The target was a HIRAN domain-containing protein from Salibacter.

Target sequence: MRQVKSTIQNWFRSEPVQQAIVFNGALCGIKRYDLPVIYHHLREGVDLTLRVEQNNSIAAYFKNFKIGYIPFSEHRTIKAMLERGFSVSCRVSRVVREKYLPTQSLEIQITA

Starting minibinder sequence: MKLKKEDIKIVKEGWGIIFGNKPEKLVKFMKENKITSEELIELLVEGTDYEFKKKVEEFGDKDTLELYLSKKEYYNFYKYKFDLFEKYLKEQ

A model of the two together, with the target as the first chain:
Amino acid sequence: MRQVKSTIQNWFRSEPVQQAIVFNGALCGIKRYDLPVIYHHLREGVDLTLRVEQNNSIAAYFKNFKIGYIPFSEHRTIKAMLERGFSVSCRVSRVVREKYLPTQSLEIQITA
Amino acid sequence: MKLKKEDIKIVKEGWGIIFGNKPEKLVKFMKENKITSEELIELLVEGTDYEFKKKVEEFGDKDTLELYLSKKEYYNFYKYKFDLFEKYLKEQ
Repeated sequence: MRQVKSTIQNWFRSEPVQQAIVFNGALCGIKRYDLPVIYHHLREGVDLTLRVEQNNSIAAYFKNFKIGYIPFSEHRTIKAMLERGFSVSCRVSRVVREKYLPTQSLEIQITA
Repeated sequence: MKLKKEDIKIVKEGWGIIFGNKPEKLVKFMKENKITSEELIELLVEGTDYEFKKKVEEFGDKDTLELYLSKKEYYNFYKYKFDLFEKYLKEQ
């Protein structure tokens, strides 16, 4: 707690619009789309965009590269926020770089 | 371009293995396709390069072109992943 006072004070001084985390978790299907082409650019903090598809699935993109999908359980909530004009942001929250494990995942954080 | 049609299937499956972190599956895959690790790395490099350039051509987007690295960078990444998988399998 000791060494974050100046950062916290800067937040209060700017009085930013409050945003809450509405989803934090892994994207689905990340190895089926464009990840192999642009994985070099995906790291914590990178901005993604969300696109609602005709079947109401919500895809996450980096530029014009499709990375994967929001889990099915979250589609209705996120879609409703987008339709209501909420300012919805999506960022890479973790890239799982397991040296010796057989699992790879890309986690995102959605705030609104 | 060095990729043949049959190579595309190998590249796609190889991507699934590498980005899925499946070292045992990689060994089986190379054995089934009778290719060395170096041959597979070269195919993955060419496939990544090809698909990236296809996106650039499709969208004509200079921002997309600026994301391009190089075949050397792609090679370094795949070599790194193959070395990690080899180390994992030895430490089982």

Every structure here was computed, so each effect on binding is a prediction rather than a measurement.

The first mutant put tyrosine in place of the binder's Leu67, and it ranked worse than the start. This loop leucine had nestled among the target's His41, Phe62, Lys63 and Phe65, with a backbone hydrogen bond to His41. With tyrosine, the binder could not be placed reliably, perhaps because the ring was too large for that niche.

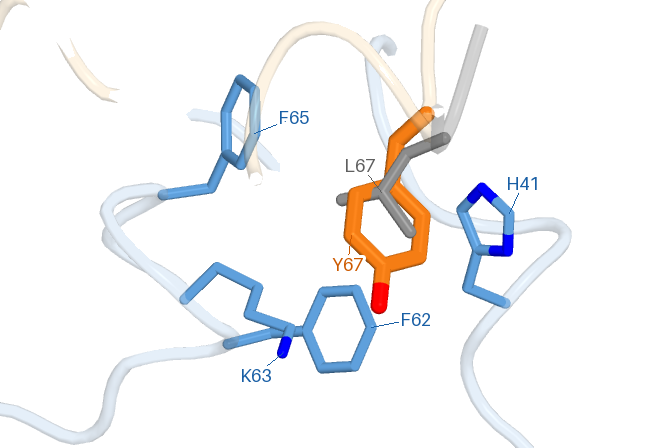
Tyrosine (orange) in place of Leu67 (gray), with the target's His41, Phe62, Lys63 and Phe65 in blue. Here and below, any dashes link polar atoms that lie close in one sampled model; only those that persist from model to model count as bonds in the text.

Next came histidine in place of Phe85, in the binder's fourth helix, and the modelled interface improved greatly. Phenylalanine had made no lasting contact, whereas histidine lay against the target's Tyr100, as the binder's Leu84 now did too. A smaller, more polar ring may have suited that loop tyrosine better. This mutant became the running best.

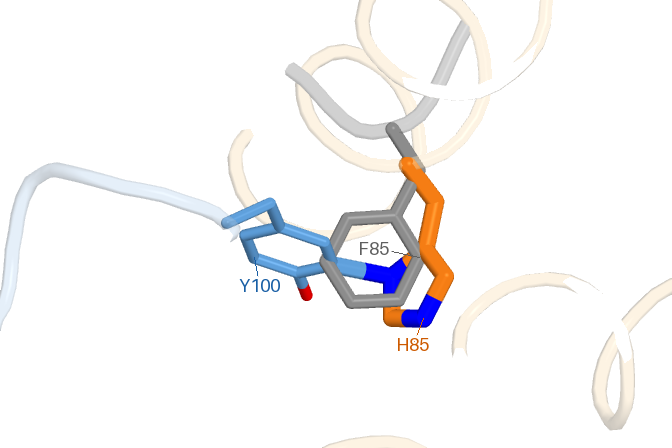
Histidine in place of Phe85, with the target's Tyr100.

On that background, lysine in place of Leu69, in a binder loop, gave a poorer predicted binder. Leucine had touched the target's His40 and His41, while lysine kept only His40. Elsewhere, binder His85 reached target Pro102, and binder Leu84 lost target Tyr100. A flexible, charged chain probably covered the histidines less well, and leucine stayed.

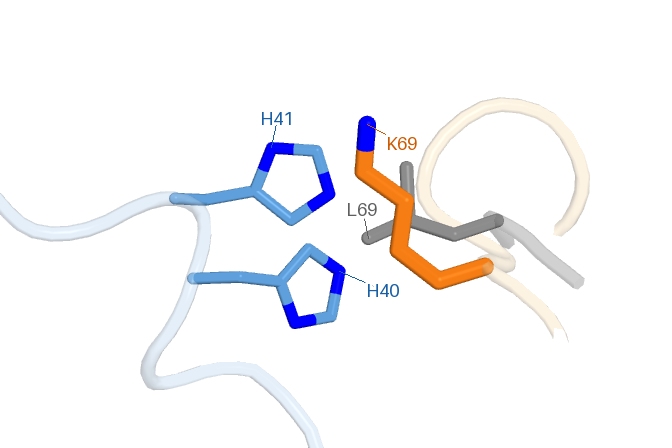
Lysine in place of Leu69, with the target's His40 and His41.

Valine in place of Lys71, in the binder's fourth helix, ranked far worse. The lysine had no stable contact with the target, yet the mutant's binding arrangement became uncertain. The contacts did not explain this, though valine's poor fit to helices may have contributed.

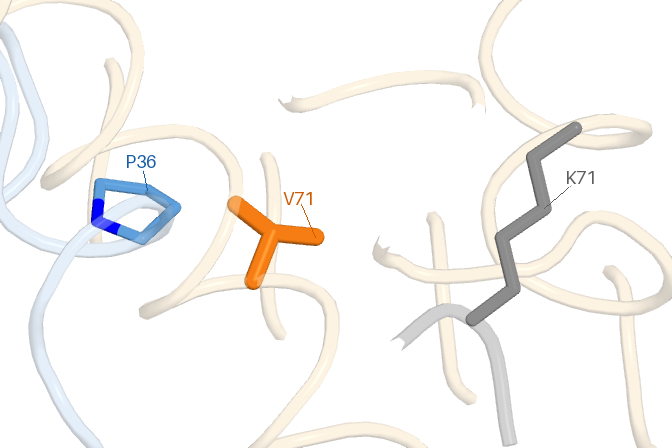
Valine in place of Lys71, overlaid on the earlier design's pose, with the target's Pro36.

Leucine in place of Tyr78, along the same helix, was predicted to be severely damaging. Tyrosine had only grazed the target's Pro36, but without it no convincing complex emerged. The ring may have been supporting the binder's own fold.

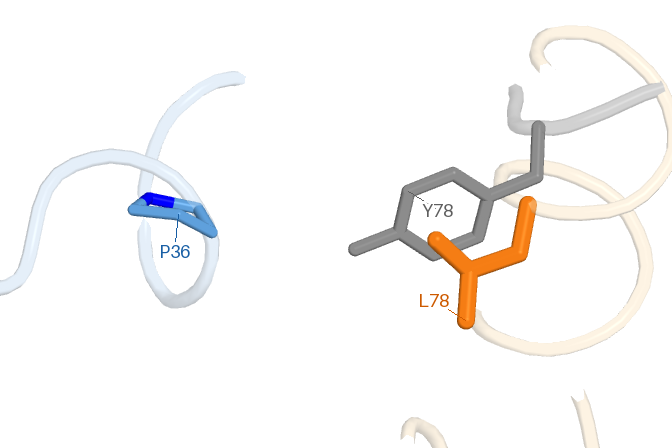
Leucine in place of Tyr78, with the target's Pro36.

With isoleucine in place of Phe19, in the binder's first helix, the modelled interface deteriorated sharply. Phenylalanine had rested across the target's Leu35, Pro36 and Tyr39, and the mutant found no dependable position. Both side chains are hydrophobic, so this helical patch seemed to need the breadth of a ring as well.

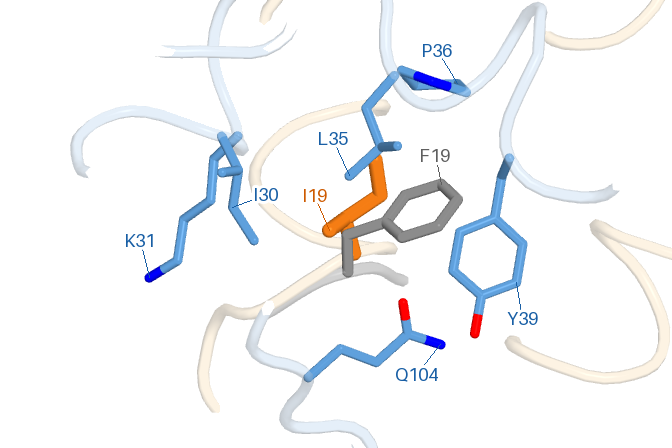
Isoleucine in place of Phe19, with target residues including Leu35, Pro36 and Tyr39.

The next mutant combined valine in place of Lys81 with glycine in place of Leu84, both in the binder's fourth helix, and it ranked better. Both old residues had leaned on the target's Tyr100, Lys81 also through a backbone hydrogen bond. Valine instead met target Pro102, while glycine just brushed target Tyr100 and Leu101. The binder's His85 now reached Leu101, its Lys87 lay against Tyr100, and its Glu91 hydrogen-bonded to that tyrosine. Smaller side chains may have let the target loop settle differently, though neither change could be credited alone. Both entered the running best.

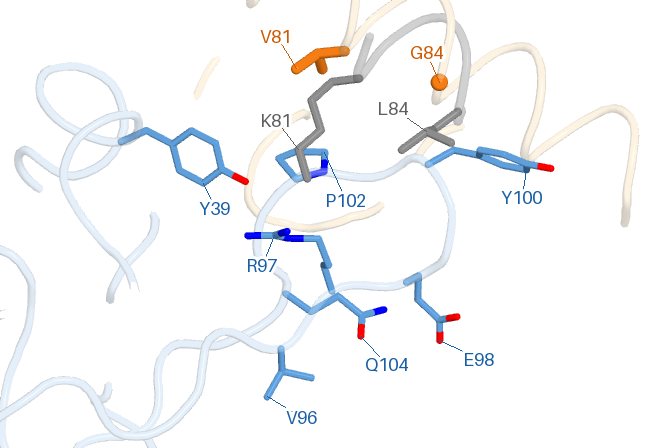
Valine in place of Lys81 and glycine in place of Leu84, with target residues including Tyr100 and Pro102.

Proline in place of the new Gly84 made a much poorer predicted binder. Glycine's light touch on the target's Tyr100 and Leu101 gave way to an uncertain complex. Proline lacks the backbone hydrogen that a helix uses for bonding, so it probably distorted this stretch.

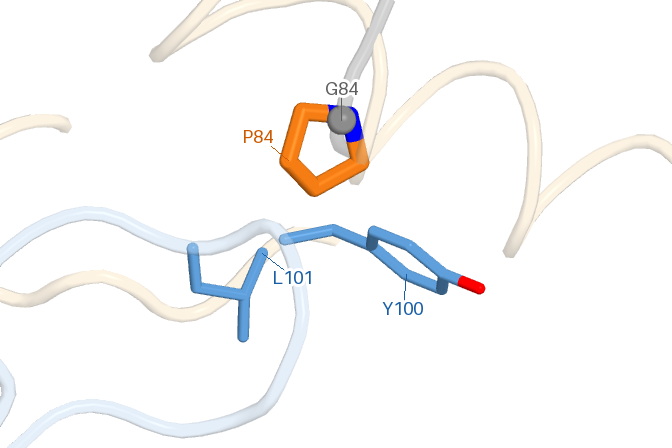
Proline in place of Gly84, overlaid on the earlier design's pose, with the target's Tyr100 and Leu101.

Lysine in place of Ser37, in the binder's third helix, was predicted to be tolerated, ranking about the same. Neither residue engaged the target steadily, which plausibly left the added charge little to do. The change was not kept.

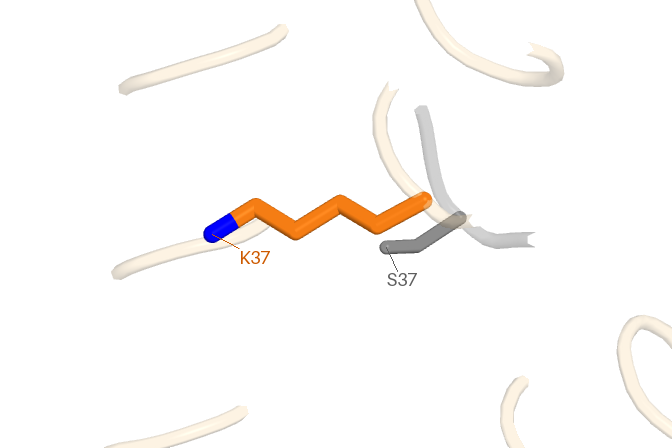
Lysine in place of Ser37, with no target residue near enough to draw.

With glutamine in place of Gly20, in the binder's first helix, the modelled interaction got weaker. Glycine had skimmed the target's Lys31; glutamine skimmed both Lys31 and Gln104, and binder Ile18 gained contact with target Pro102. Those additions left the decline unexplained, and glycine stayed.

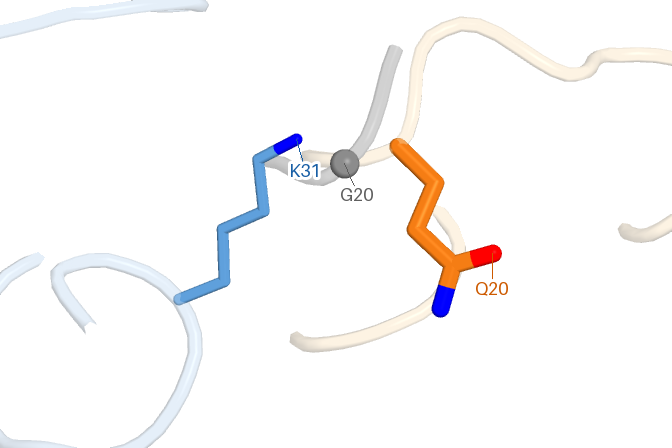
Glutamine in place of Gly20, with the target's Lys31.

Aspartate in place of Glu51, in the binder's third helix, together with histidine in place of its loop residue Leu69, ranked far worse. The shorter acid nearly lost glutamate's contact with the target's Val37. Histidine kept target His40 and added a hydrogen bond to His41, but binder Asp61 lost its hydrogen bond to target Asn64, and binder Glu91 let go of target Tyr100. Those losses may have outweighed the new bond, with either change potentially responsible.

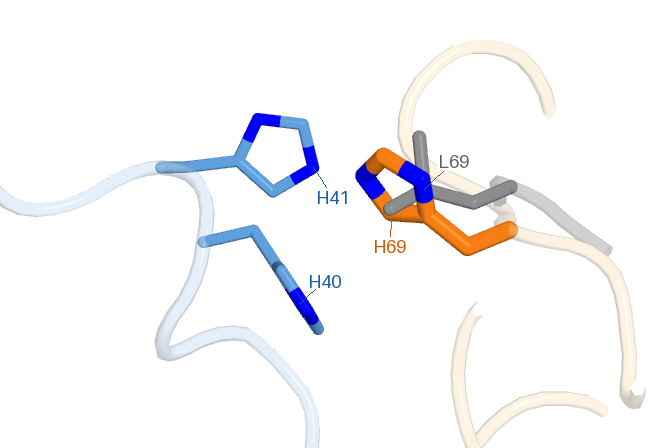
Histidine in place of Leu69, with the target's His40 and His41.

Isoleucine in place of Thr48, in the binder's third helix, paired with glycine in place of Phe77, in its fourth, left the ranking essentially unchanged. Threonine had grazed the target's Pro36 and Val37, whereas isoleucine sat against Val37. Phenylalanine had covered target Tyr39 and His40, whereas glycine scarcely reached Tyr39. Binder Tyr78 gained a hydrogen bond to the Pro36 backbone, and binder Glu51 approached the similarly charged target Asp34. Gains and losses may have cancelled, and the pair was not kept.

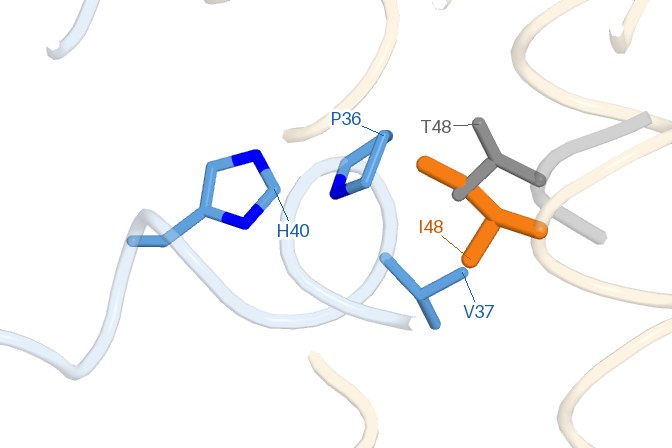
Isoleucine in place of Thr48, with the target's Pro36, Val37 and His40.

Lysine in place of the binder's Leu69, with glycine in place of its Phe77, was predicted to be damaging. Lysine preserved the contact with target His40, but glycine again gave up most of the ring's hold on target Tyr39 and His40. Lysine had already fared poorly on an earlier background, so both changes may have contributed.

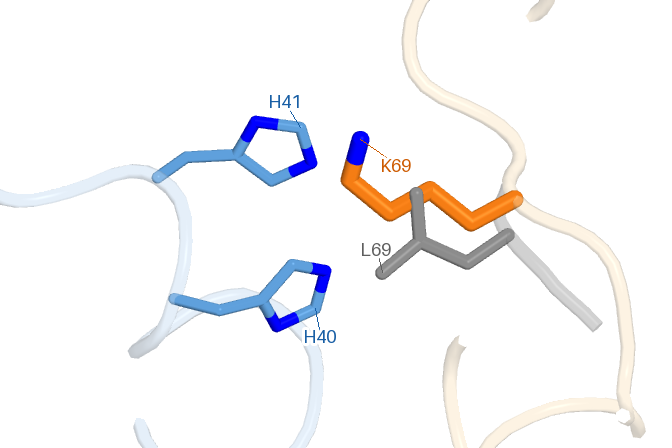
Lysine in place of Leu69, with the target's His40 and His41.

With isoleucine in place of the binder's Thr48 on its own, the modelled interaction got stronger. Like threonine, it only brushed the target's Pro36 and Val37. Binder Asp63 gained a salt bridge to target Lys63, although binder Asp61 lost its hydrogen bond to target Asn64 and binder Glu51 neared target Asp34. These mixed contacts gave no clear explanation, but a nonpolar side chain may have suited those nonpolar neighbours. This became the running best, and the comparison suggested that removing Phe77 had earlier offset the benefit.

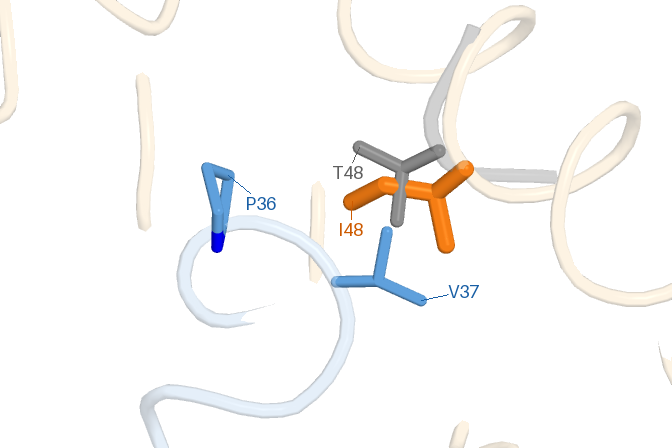
Isoleucine in place of Thr48, with the target's Pro36 and Val37.

Valine in place of Gly20, combined with tryptophan in place of Phe52 in the binder's third helix, gave a far poorer predicted binder. Glycine had lightly touched the target's Lys31, and phenylalanine had fitted against its Val37 and Phe65. The mutant had no trustworthy placement, possibly because added bulk at either site crowded the interface.

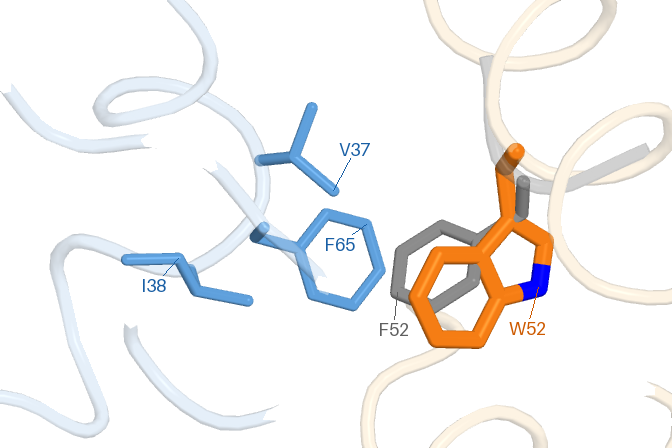
Tryptophan in place of Phe52, with the target's Val37, Ile38 and Phe65.

With isoleucine in place of Tyr74, in the binder's fourth helix, the modelled interface deteriorated greatly. Tyrosine had rested on the target's His40, while isoleucine made no persistent contact. Binder Glu51 lost its contacts with target Val37 and Asp34, and binder Thr64 lost its hydrogen bond to target Asn64. The ring's reach probably helped seat the binder against the target helix.

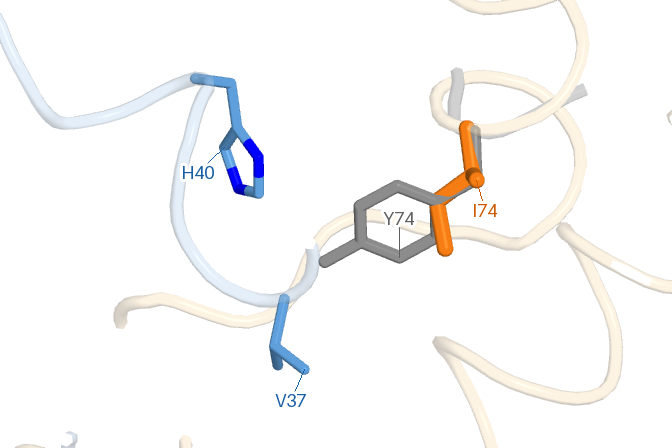
Isoleucine in place of Tyr74, with the target's Val37 and His40.

The best design overall carried isoleucine in place of Thr48, valine in place of Lys81, glycine in place of Leu84 and histidine in place of Phe85. It ranked far better than the start, and its interface was predicted with confidence.

Final sequence: MKLKKEDIKIVKEGWGIIFGNKPEKLVKFMKENKITSEELIELLVEGIDYEFKKKVEEFGDKDTLELYLSKKEYYNFYKYVFDGHEKYLKEQ

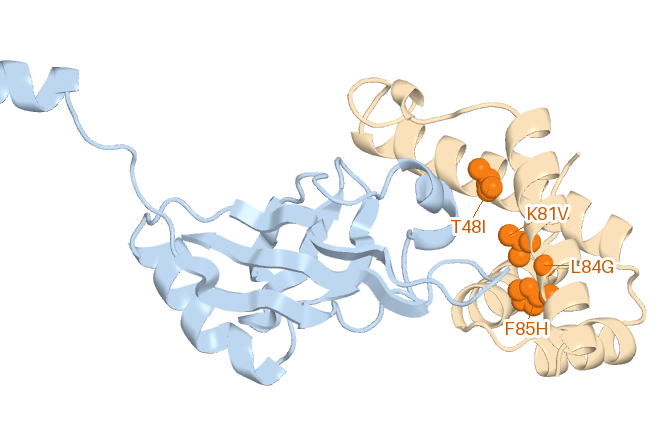
The whole final complex, with the target pale blue, the binder pale orange and the side chains that differ from the start as orange spheres.

So what did this target want? Along its helix from Leu35 to His41, the predictions favored aromatic and nonpolar cover from the binder's Trp15, Phe19, Ile48, Leu69, Tyr74 and Phe77. Around target Phe65, they favored keeping binder Leu67 and Phe52, flanked by salt bridges from binder Lys55 and Asp63 to target Asp34 and Lys63, respectively. Trp15 and those bridges were seen in the models but never tested directly.

At the target loop from Tyr100 to Pro102, the predictions favored the binder's polar His85 ring and its small Val81 and Gly84 as a pair, with its Lys87, Tyr88 and Glu91 completing the contact. They argued against trading the binder's Phe19, Tyr74 or Tyr78 for branched aliphatic side chains, adding bulk at Gly20 or Leu67, and putting lysine at position 69. They also disfavored valine at 71 and proline at 84, residues that can unsettle a helix even where it hardly meets the target.